A minibinder against a Nocardia thermonuclease family protein

Target sequence, possibly a single domain of the protein: MSRVIDGDTVAILRDSSEVKIRMLGLDTPETEDPRTPVQCFGAEAAHHATALLAHKRVLVRPDPSQDRTDRYGRLLAYVWVDGALFNLDQIAQGFGYEYTYSPSHPYRYQREFHAAARYARAHDLGLWSPATCNGVTD

Starting binder, 68 residues: MLKVIVRDEDGDIENEFKARDNAFVLVERKDEDGDLEVLGAAKAVEGKPVEMYDKSDEKFTVTVKKED

Backbone model:
């Protein structure tokens, strides 16, 4: 694994070229978009992704029901590390929101991602805490 | 690391996988063709077994314990 770009986007090396991966079903607060201010908990989400993914071997799997890449050329995929689906766990720990690109074309694990989002909110985790963002990251 | 074990109603293991402690994990079982079916998701914590159901409402028991 090459580097963490932000909480929902990483890069890996493939044949000496860097490939960006946009994690399916996950939307973390922005830190790297020059058109918007850094959002609440965005740095925390990126740091958490770094702590779990940096220097780790990860499994990257696309979802056959979804486009392989987005309009920016990023690979749309699920990322597993240490036996866990990182996309899902990032939501469950309150580092991001569940994201559905097309409601008429749900991704494979959408139901489980919604459960993770409910878990994070019910337990005031991460960005959901009144002490952090109270569920509002802008 | 923790070990997650998925058993059917007869106690037969349908899937077994490792997970980082306290991770929220995707729980799957292998069907008779070897394909994975999603049962649900849960926090990987040692404790009481958790019940989950497949699309046919068949019950599975999910046990989490420390890996030896």
């Amino acid at each position: 694994m090459s580097r963490v770009i932000d909480g929902d986007t990483v890069a890996i090396l493939r044949d000496s070229s860097e490939v960006k991966i946009r994690m399916l079903g996950l939307d973390t607060p922005e830190t790297e978009d020059p058109r918007t201010p850094v959002q609440c908990f965005g740095a925390e989400a990126a740091h958490h992704a770094t702590a779990l993914l940096a220097h780790k071997r990860v499994l990257v799997r696309p979802d056959p029901s979804q486009d392989r890449t987005d309009r920016y050329g990023r690979l749309l995929a699920y990322v597993w590390v240490d036996g866990a689906l990182f996309n899902l766990d990032q939501i469950a720990q309150g580092f991001g929101y569940e994201y559905t690109y097309s409601p008429s074309h749900p991704y494979r694990y959408q139901r489980e991602f919604h459960a993770a989002a409910r878990y994070a909110r019910a337990h005031d985790l991460g960005l959901w805490s009144p002490a952090t963002c109270n569920g509002v990251t802008d | 690391m923790l070990k997650v074990i998925v058993r059917d109603e007869d106690g037969d293991i349908e899937n077994e996988f490792k997970a980082r402690d306290n991770a929220f994990v995707l729980v799957e079982r292998k069907d008779e063709d070897g394909d994975l079916e999603v049962l649900g998701a849960a926090k990987a914590v040692e404790g009481k077994p958790v019940e989950m159901y497949d699309k046919s409402d068949e019950k599975f028991t999910v046990t989490v314990k420390k890996e030896d």

The site combines helical residues of the target (Leu52, Leu88, Asp89, Ala92, Gln93, Arg111, Glu112, Ala115, Ala116 and Tyr119), the strand residues Arg61 and Trp80, and loop residues Val81 to Leu85, Arg108 and Tyr109. The starting binder meets it mainly with its third and fourth strands and the loop leading into the third. All structures and binding effects described here come from computation, not from experiment.

Each trial makes one or more replacements in the incumbent, the best design up to that point, and is compared with it. Replaced residues always belong to the binder.

(1) Arginine 20 is changed to histidine and glutamate 28 to glutamine. Arg20, in a loop, lies against target Leu52 and forms a salt bridge with Asp89, while Glu28, on the third strand, pairs with target Arg108. The variant is predicted to bind far worse, and no reliable binding arrangement emerges. Both new side chains are largely uncharged, so the loss of the salt bridges is a likely cause, although the share of each is unknown.

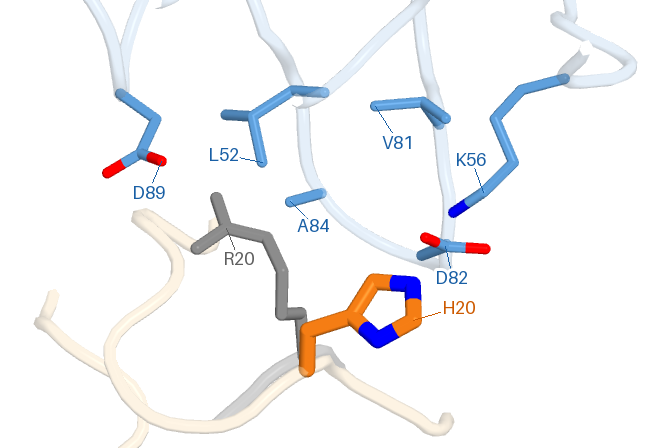
Arginine 20 to histidine, overlaid on the incumbent's pose near target Leu52, Asp82 and Asp89, with the old side chain gray, the new one orange and target residues blue. Throughout, dashed lines are the polar contacts of just the one model drawn; the description keeps to bonds found in a majority of the models.

(2) This trial combines valine 25 to threonine, on the third strand, with alanine 41 to serine, on the fourth. Val25 only grazes target Leu88, and Ala41 rests against target Glu112. Predicted affinity is lower, and the binder's placement becomes uncertain. Each replacement puts a hydroxyl on a small nonpolar side chain, which may be costly if it is buried without a hydrogen-bond partner.

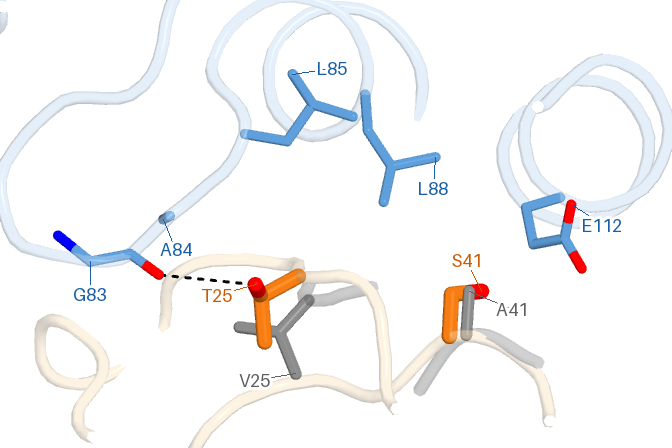
Valine 25 to threonine and alanine 41 to serine, with target Leu85, Leu88 and Glu112.

(3) The replacements are lysine 18 to tyrosine and phenylalanine 24 to glutamine. Lys18, on the second strand, brushes target Asp82 and Gly83. Phe24, on the third, sits among target Leu88, Ala92, Ala116 and Tyr119, and its backbone hydrogen-bonds to Asp89. The pair underperforms severely in silico, leaving no dependable model of the complex. A polar amide seems a poor substitute for a ring in this hydrophobic patch, but Tyr18 may also contribute.

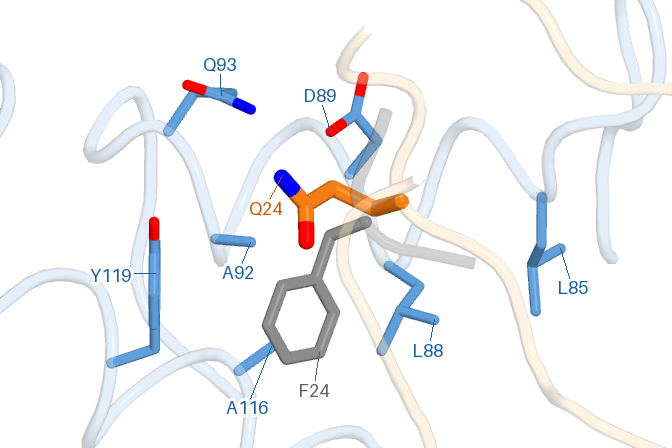
Phenylalanine 24 to glutamine, superimposed on the incumbent's pose beside target Leu88, Ala92, Ala116 and Tyr119.

(4) Leucine 26, a third-strand residue in contact with target Tyr109 and Glu112, is changed to alanine. The replacement is predicted to be damaging, and the binder is no longer placed with confidence. A methyl group probably cannot cover the surface that leucine does.

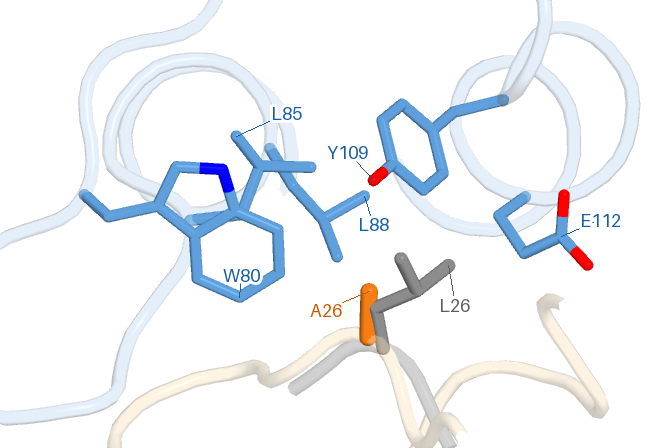
Leucine 26 to alanine, with target Trp80, Tyr109 and Glu112.

(5) Alanine 19 to asparagine is paired with lysine 43 to serine. Ala19, on the second strand, makes marginal contact with target Asp82, and Lys43, on the fourth, hydrogen-bonds to target Tyr119. In the prediction this variant scores far below the incumbent and has no well-defined bound position. Serine may be too short to reach the tyrosine, or asparagine may fit poorly against the target loop; the trial cannot distinguish these.

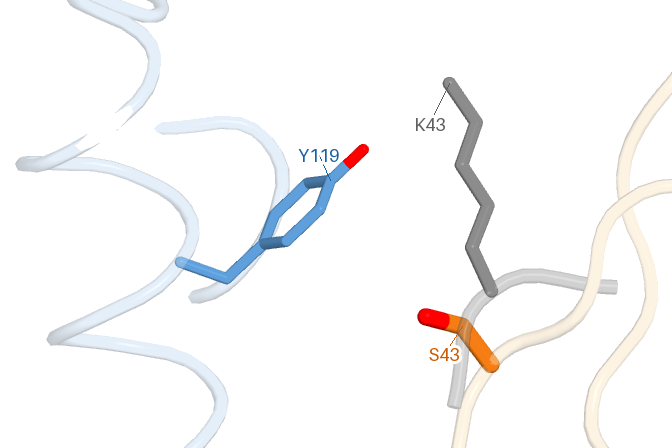
Lysine 43 to serine, overlaid on the incumbent's pose next to target Tyr119.

(6) On the fourth strand, leucine 36 is changed to glutamine. Leu36 hydrogen-bonds to target Arg108 through its backbone. The replacement is predicted to be tolerated, with about the same result as the incumbent, which stays. Gln36 keeps the bond, and elsewhere binder Lys43 settles against target Tyr119. A contact made by the main chain plausibly depends little on the side chain.

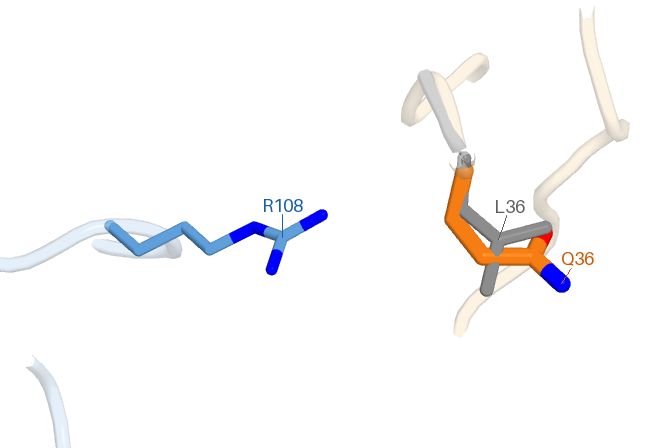
Leucine 36 to glutamine, with target Arg108.

(7) Alanine 19, at the fringe of target Asp82, is changed to valine. Predicted affinity is higher, and this variant becomes the incumbent. Val19 packs against Gly83 and Ala84 of the target loop. Binder Lys43 also comes to lie on target Tyr119, while binder Met1 loses its contact with Asp82. Glycine and alanine leave room for a neighbor, and the added methyl groups probably fill it; valine also suits a strand.

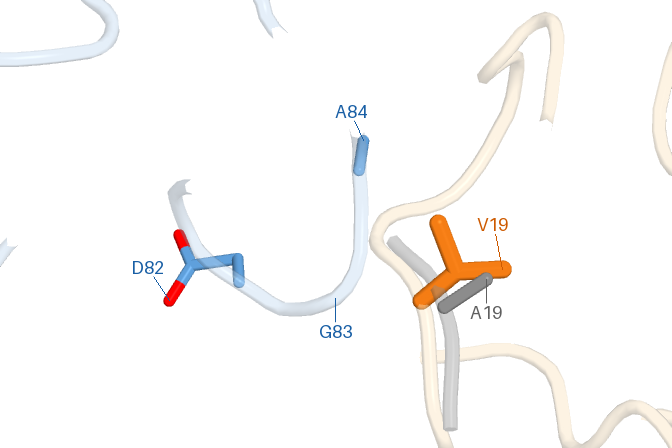
Alanine 19 to valine, with target Asp82, Gly83 and Ala84.

(8) With Val19 in place, asparagine 22 is changed to leucine and glutamate 28 to glutamine. The backbone of Asn22, in the loop before the third strand, hydrogen-bonds to target Gln93. In this incumbent Glu28 only skims target Trp80, Arg108 and Tyr109. The combination is predicted to be highly damaging, and no trustworthy pose is found. Asparagine can adopt turn conformations that leucine disfavors, so the loop may be distorted. However, Gln28 has now appeared in two much poorer variants, never alone, and loss of its charge could matter too.

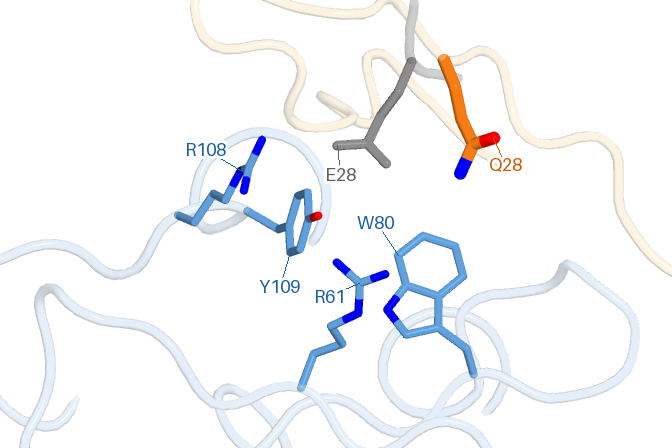
Glutamate 28 to glutamine, with target Arg61, Trp80, Arg108 and Tyr109.

(9) Leucine 26, which now lies against target Trp80 as well as Tyr109 and Glu112, is changed to isoleucine. The variant underperforms in silico. Ile26 keeps those neighbors and also reaches target Leu85 and Leu88, so the contacts do not explain the decline. Branching closer to the backbone may fit this space less comfortably.

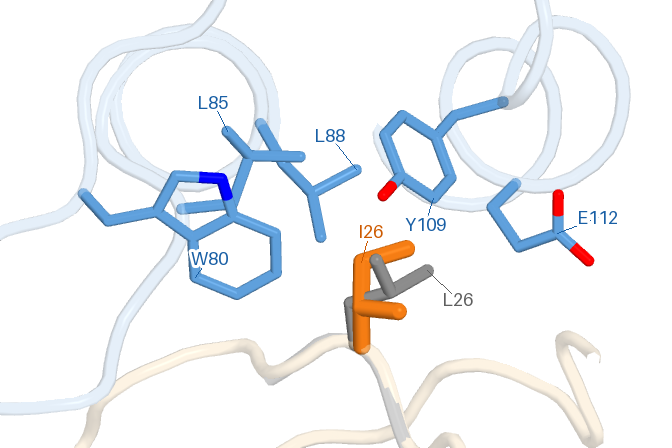
Leucine 26 to isoleucine, with target Trp80, Leu85, Leu88, Tyr109 and Glu112.

(10) Phenylalanine 24 to valine is combined with lysine 43 to glutamate. Phe24 occupies the patch formed by target Leu88, Ala92, Ala116 and Tyr119, and Lys43 rests on that same tyrosine. Predicted affinity is much lower, with no credible docked arrangement. Valine is hydrophobic but probably too small to span the patch, and the shorter, oppositely charged Glu43 may add to the loss.

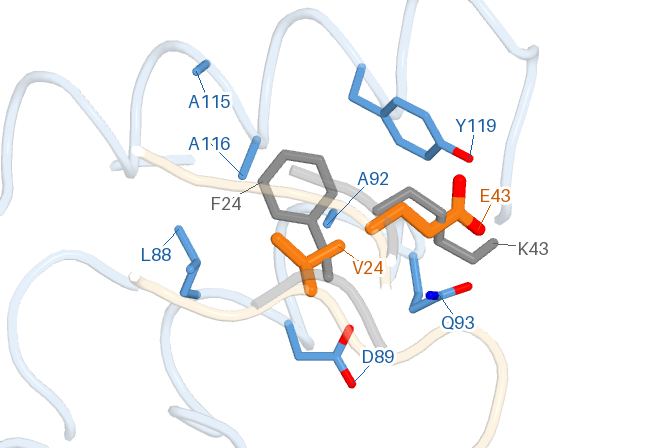
Phenylalanine 24 to valine and lysine 43 to glutamate, superimposed on the incumbent's pose near target Leu88, Ala92, Ala116 and Tyr119.

(11) Phenylalanine 24, with its ring in the same hydrophobic patch, is changed to asparagine as the only replacement. The design is predicted to bind much worse, and its position on the target is unresolved. Here the effect belongs to position 24 alone. A small polar side chain presumably leaves nonpolar surface uncovered and finds little to hydrogen-bond with.

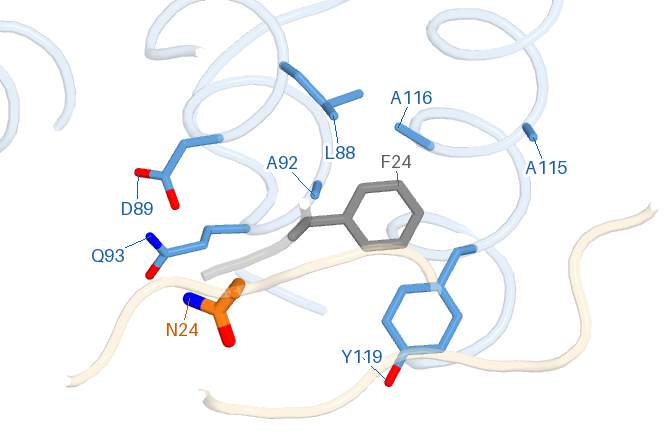
Phenylalanine 24 to asparagine, with target Leu88, Asp89, Ala92, Ala116 and Tyr119.

(12) This trial changes leucine 26, next to target Trp80, Tyr109 and Glu112, to methionine. The computed result scores below the incumbent. Met26 retains these partners and adds target Leu85, but binder Val19 loses touch with Ala84, and binder Arg20 loses a main-chain hydrogen bond with Asp82. The longer side chain may shift the binder away from that target loop. Since alanine and isoleucine also fall short, leucine's particular shape appears to matter.

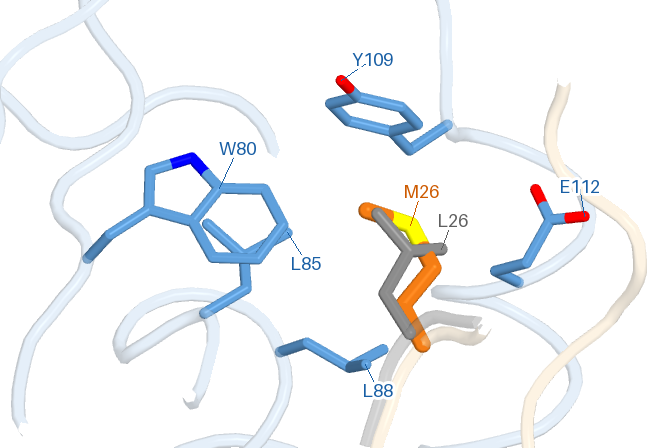
Leucine 26 to methionine, with target Trp80, Leu85, Tyr109 and Glu112.

(13) Phenylalanine 17 is changed to tryptophan and valine 38 to proline. Phe17, on the second strand, lightly contacts target Gly83, and Val38, on the fourth, lies against target Tyr109 and Glu112. The variant outperforms the incumbent by a wide margin in silico and takes its place. Trp17 packs on Gly83 and hydrogen-bonds to its backbone, Pro38 keeps Tyr109 but not Glu112, and binder Arg20 gains a hydrogen bond to the backbone of target Val81. Tryptophan offers a ring NH that phenylalanine lacks, while proline can sit well against an aromatic ring and stiffens the chain. Either or both could account for the gain.

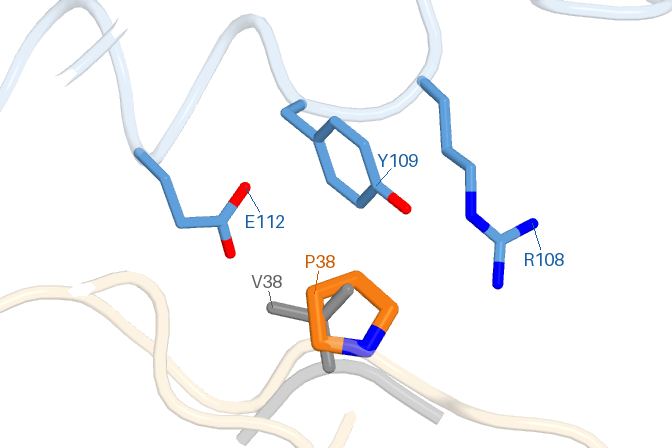
Valine 38 to proline, with target Arg108, Tyr109 and Glu112.

(14) In the design carrying Trp17, Val19 and Pro38, phenylalanine 24 is changed to arginine. Phe24 still contacts target Leu88, Ala92, Ala116 and Tyr119, with its backbone bonded to Asp89. Predicted affinity is far lower, and no convincing complex is obtained. Although arginine is large and Asp89 is close, the patch apparently needs a nonpolar ring rather than a charged group, in keeping with the other replacements here.

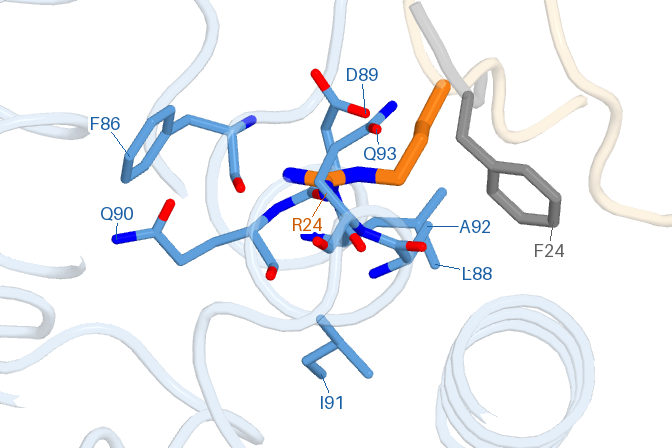
Phenylalanine 24 to arginine, overlaid on the incumbent's pose near target Leu88, Asp89, Ala92 and Gln93.

(15) Arginine 29, a third-strand residue without persistent target contact, is changed to tryptophan. Predicted binding is essentially unchanged, and the incumbent is retained. Trp29 also makes no lasting contact, which probably explains the indifference. A new salt bridge between binder Glu37 and target Arg108 brings no evident benefit.

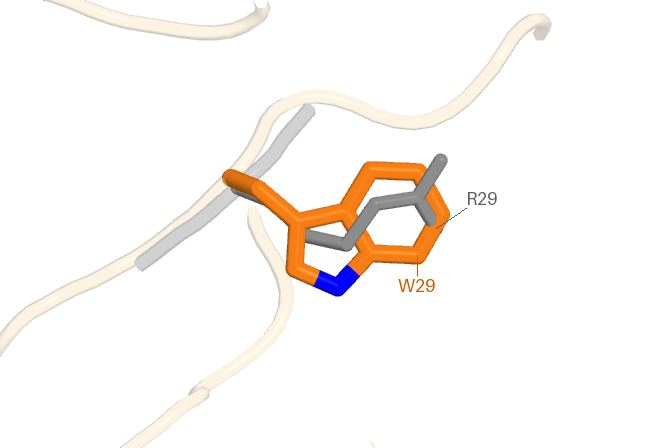
Arginine 29 to tryptophan, with no target residue near enough to be drawn.

(16) The replacements are alanine 23 to isoleucine, in the loop before the third strand, and leucine 39 to arginine, on the fourth. Ala23 grazes target Ala84 and Asp89, and Leu39 grazes target Arg111 and Glu112. The pair is predicted to be strongly damaging. Ile23 packs on Ala84 and Arg39 remains peripheral, while binder Phe24 and Glu28 pick up contacts with target Ala115 and Tyr109, respectively. Binder Arg20, however, loses its contact with Leu52, its hydrogen bond to Val81 and its salt bridge with Asp89, and ends up near the like charge of target Lys56. This displacement is the likely cost. Crowding by Ile23 could cause it, but neither replacement is tested alone.

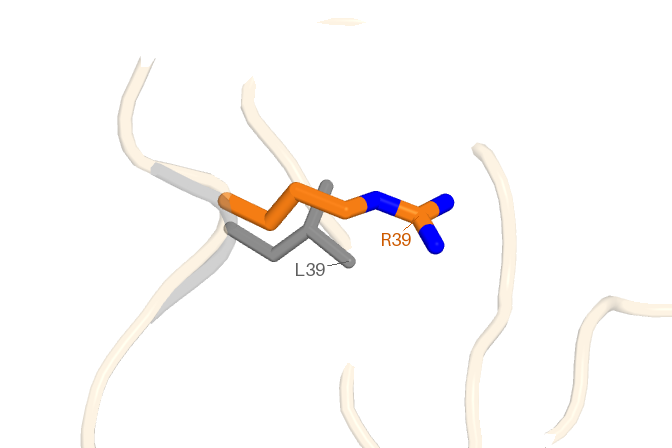
Leucine 39 to arginine, with no target residue within drawing range.

(17) Aspartate 12, a loop residue with no sustained target contact, is changed to valine. The variant scores level with the incumbent in silico and is not adopted. Val12 likewise stays clear of the target, so its change in charge and polarity presumably goes unfelt at the interface.

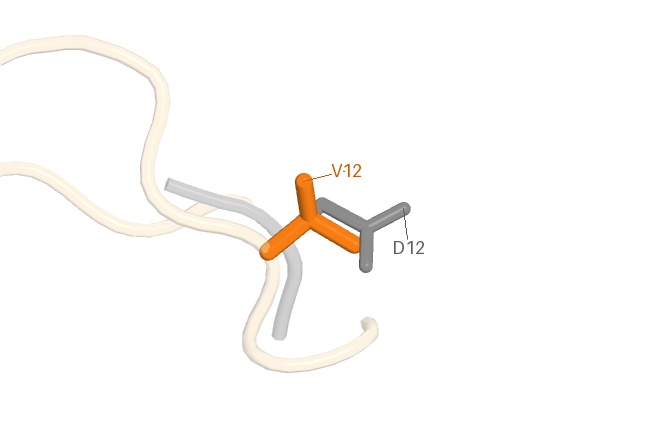
Aspartate 12 to valine, with no target residue close enough to appear.

The best design overall is that of trial 13, which carries phenylalanine 17 to tryptophan, alanine 19 to valine and valine 38 to proline. It is predicted to bind far better than the starting binder, and its interface is modelled with confidence.

Final binder sequence: MLKVIVRDEDGDIENEWKVRDNAFVLVERKDEDGDLEPLGAAKAVEGKPVEMYDKSDEKFTVTVKKED

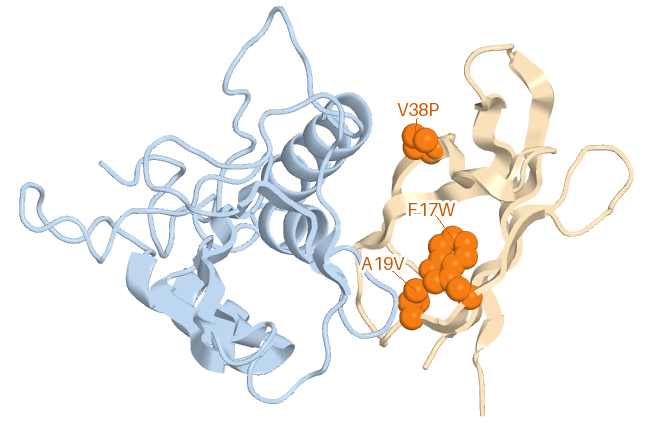
The whole final complex, with the target pale blue, the binder pale orange and the side chains that differ from the start as orange spheres.

For this target, the predictions favor two hydrophobic anchors on the binder's third strand: phenylalanine at 24, against target Leu88, Ala92, Ala116 and Tyr119, and leucine at 26, against Trp80, Leu85, Tyr109 and Glu112. Beside target Gly83 they favor valine at 19. Tryptophan at 17, which bonds to the Gly83 backbone, and proline at 38, on Tyr109, are supported as a pair. Binder Arg20 appears worth preserving, since it pairs with target Asp89, lies on Leu52 and hydrogen-bonds to the backbone at Val81 and Asp82. Binder Asn22, Glu28, Ala41 and Lys43 contact target Gln93, Tyr109, Glu112 and Tyr119, respectively, and are prudent to keep, though each is changed only alongside another residue.

The predictions disfavor small, polar or charged side chains at 24, alanine, isoleucine or methionine at 26, and changes that dislodge Arg20. Additional contacts alone do not ensure higher predicted affinity. Positions 12 and 29, which lack steady target contact, and position 36, which binds through its backbone, each accept the replacement tried without a predicted gain.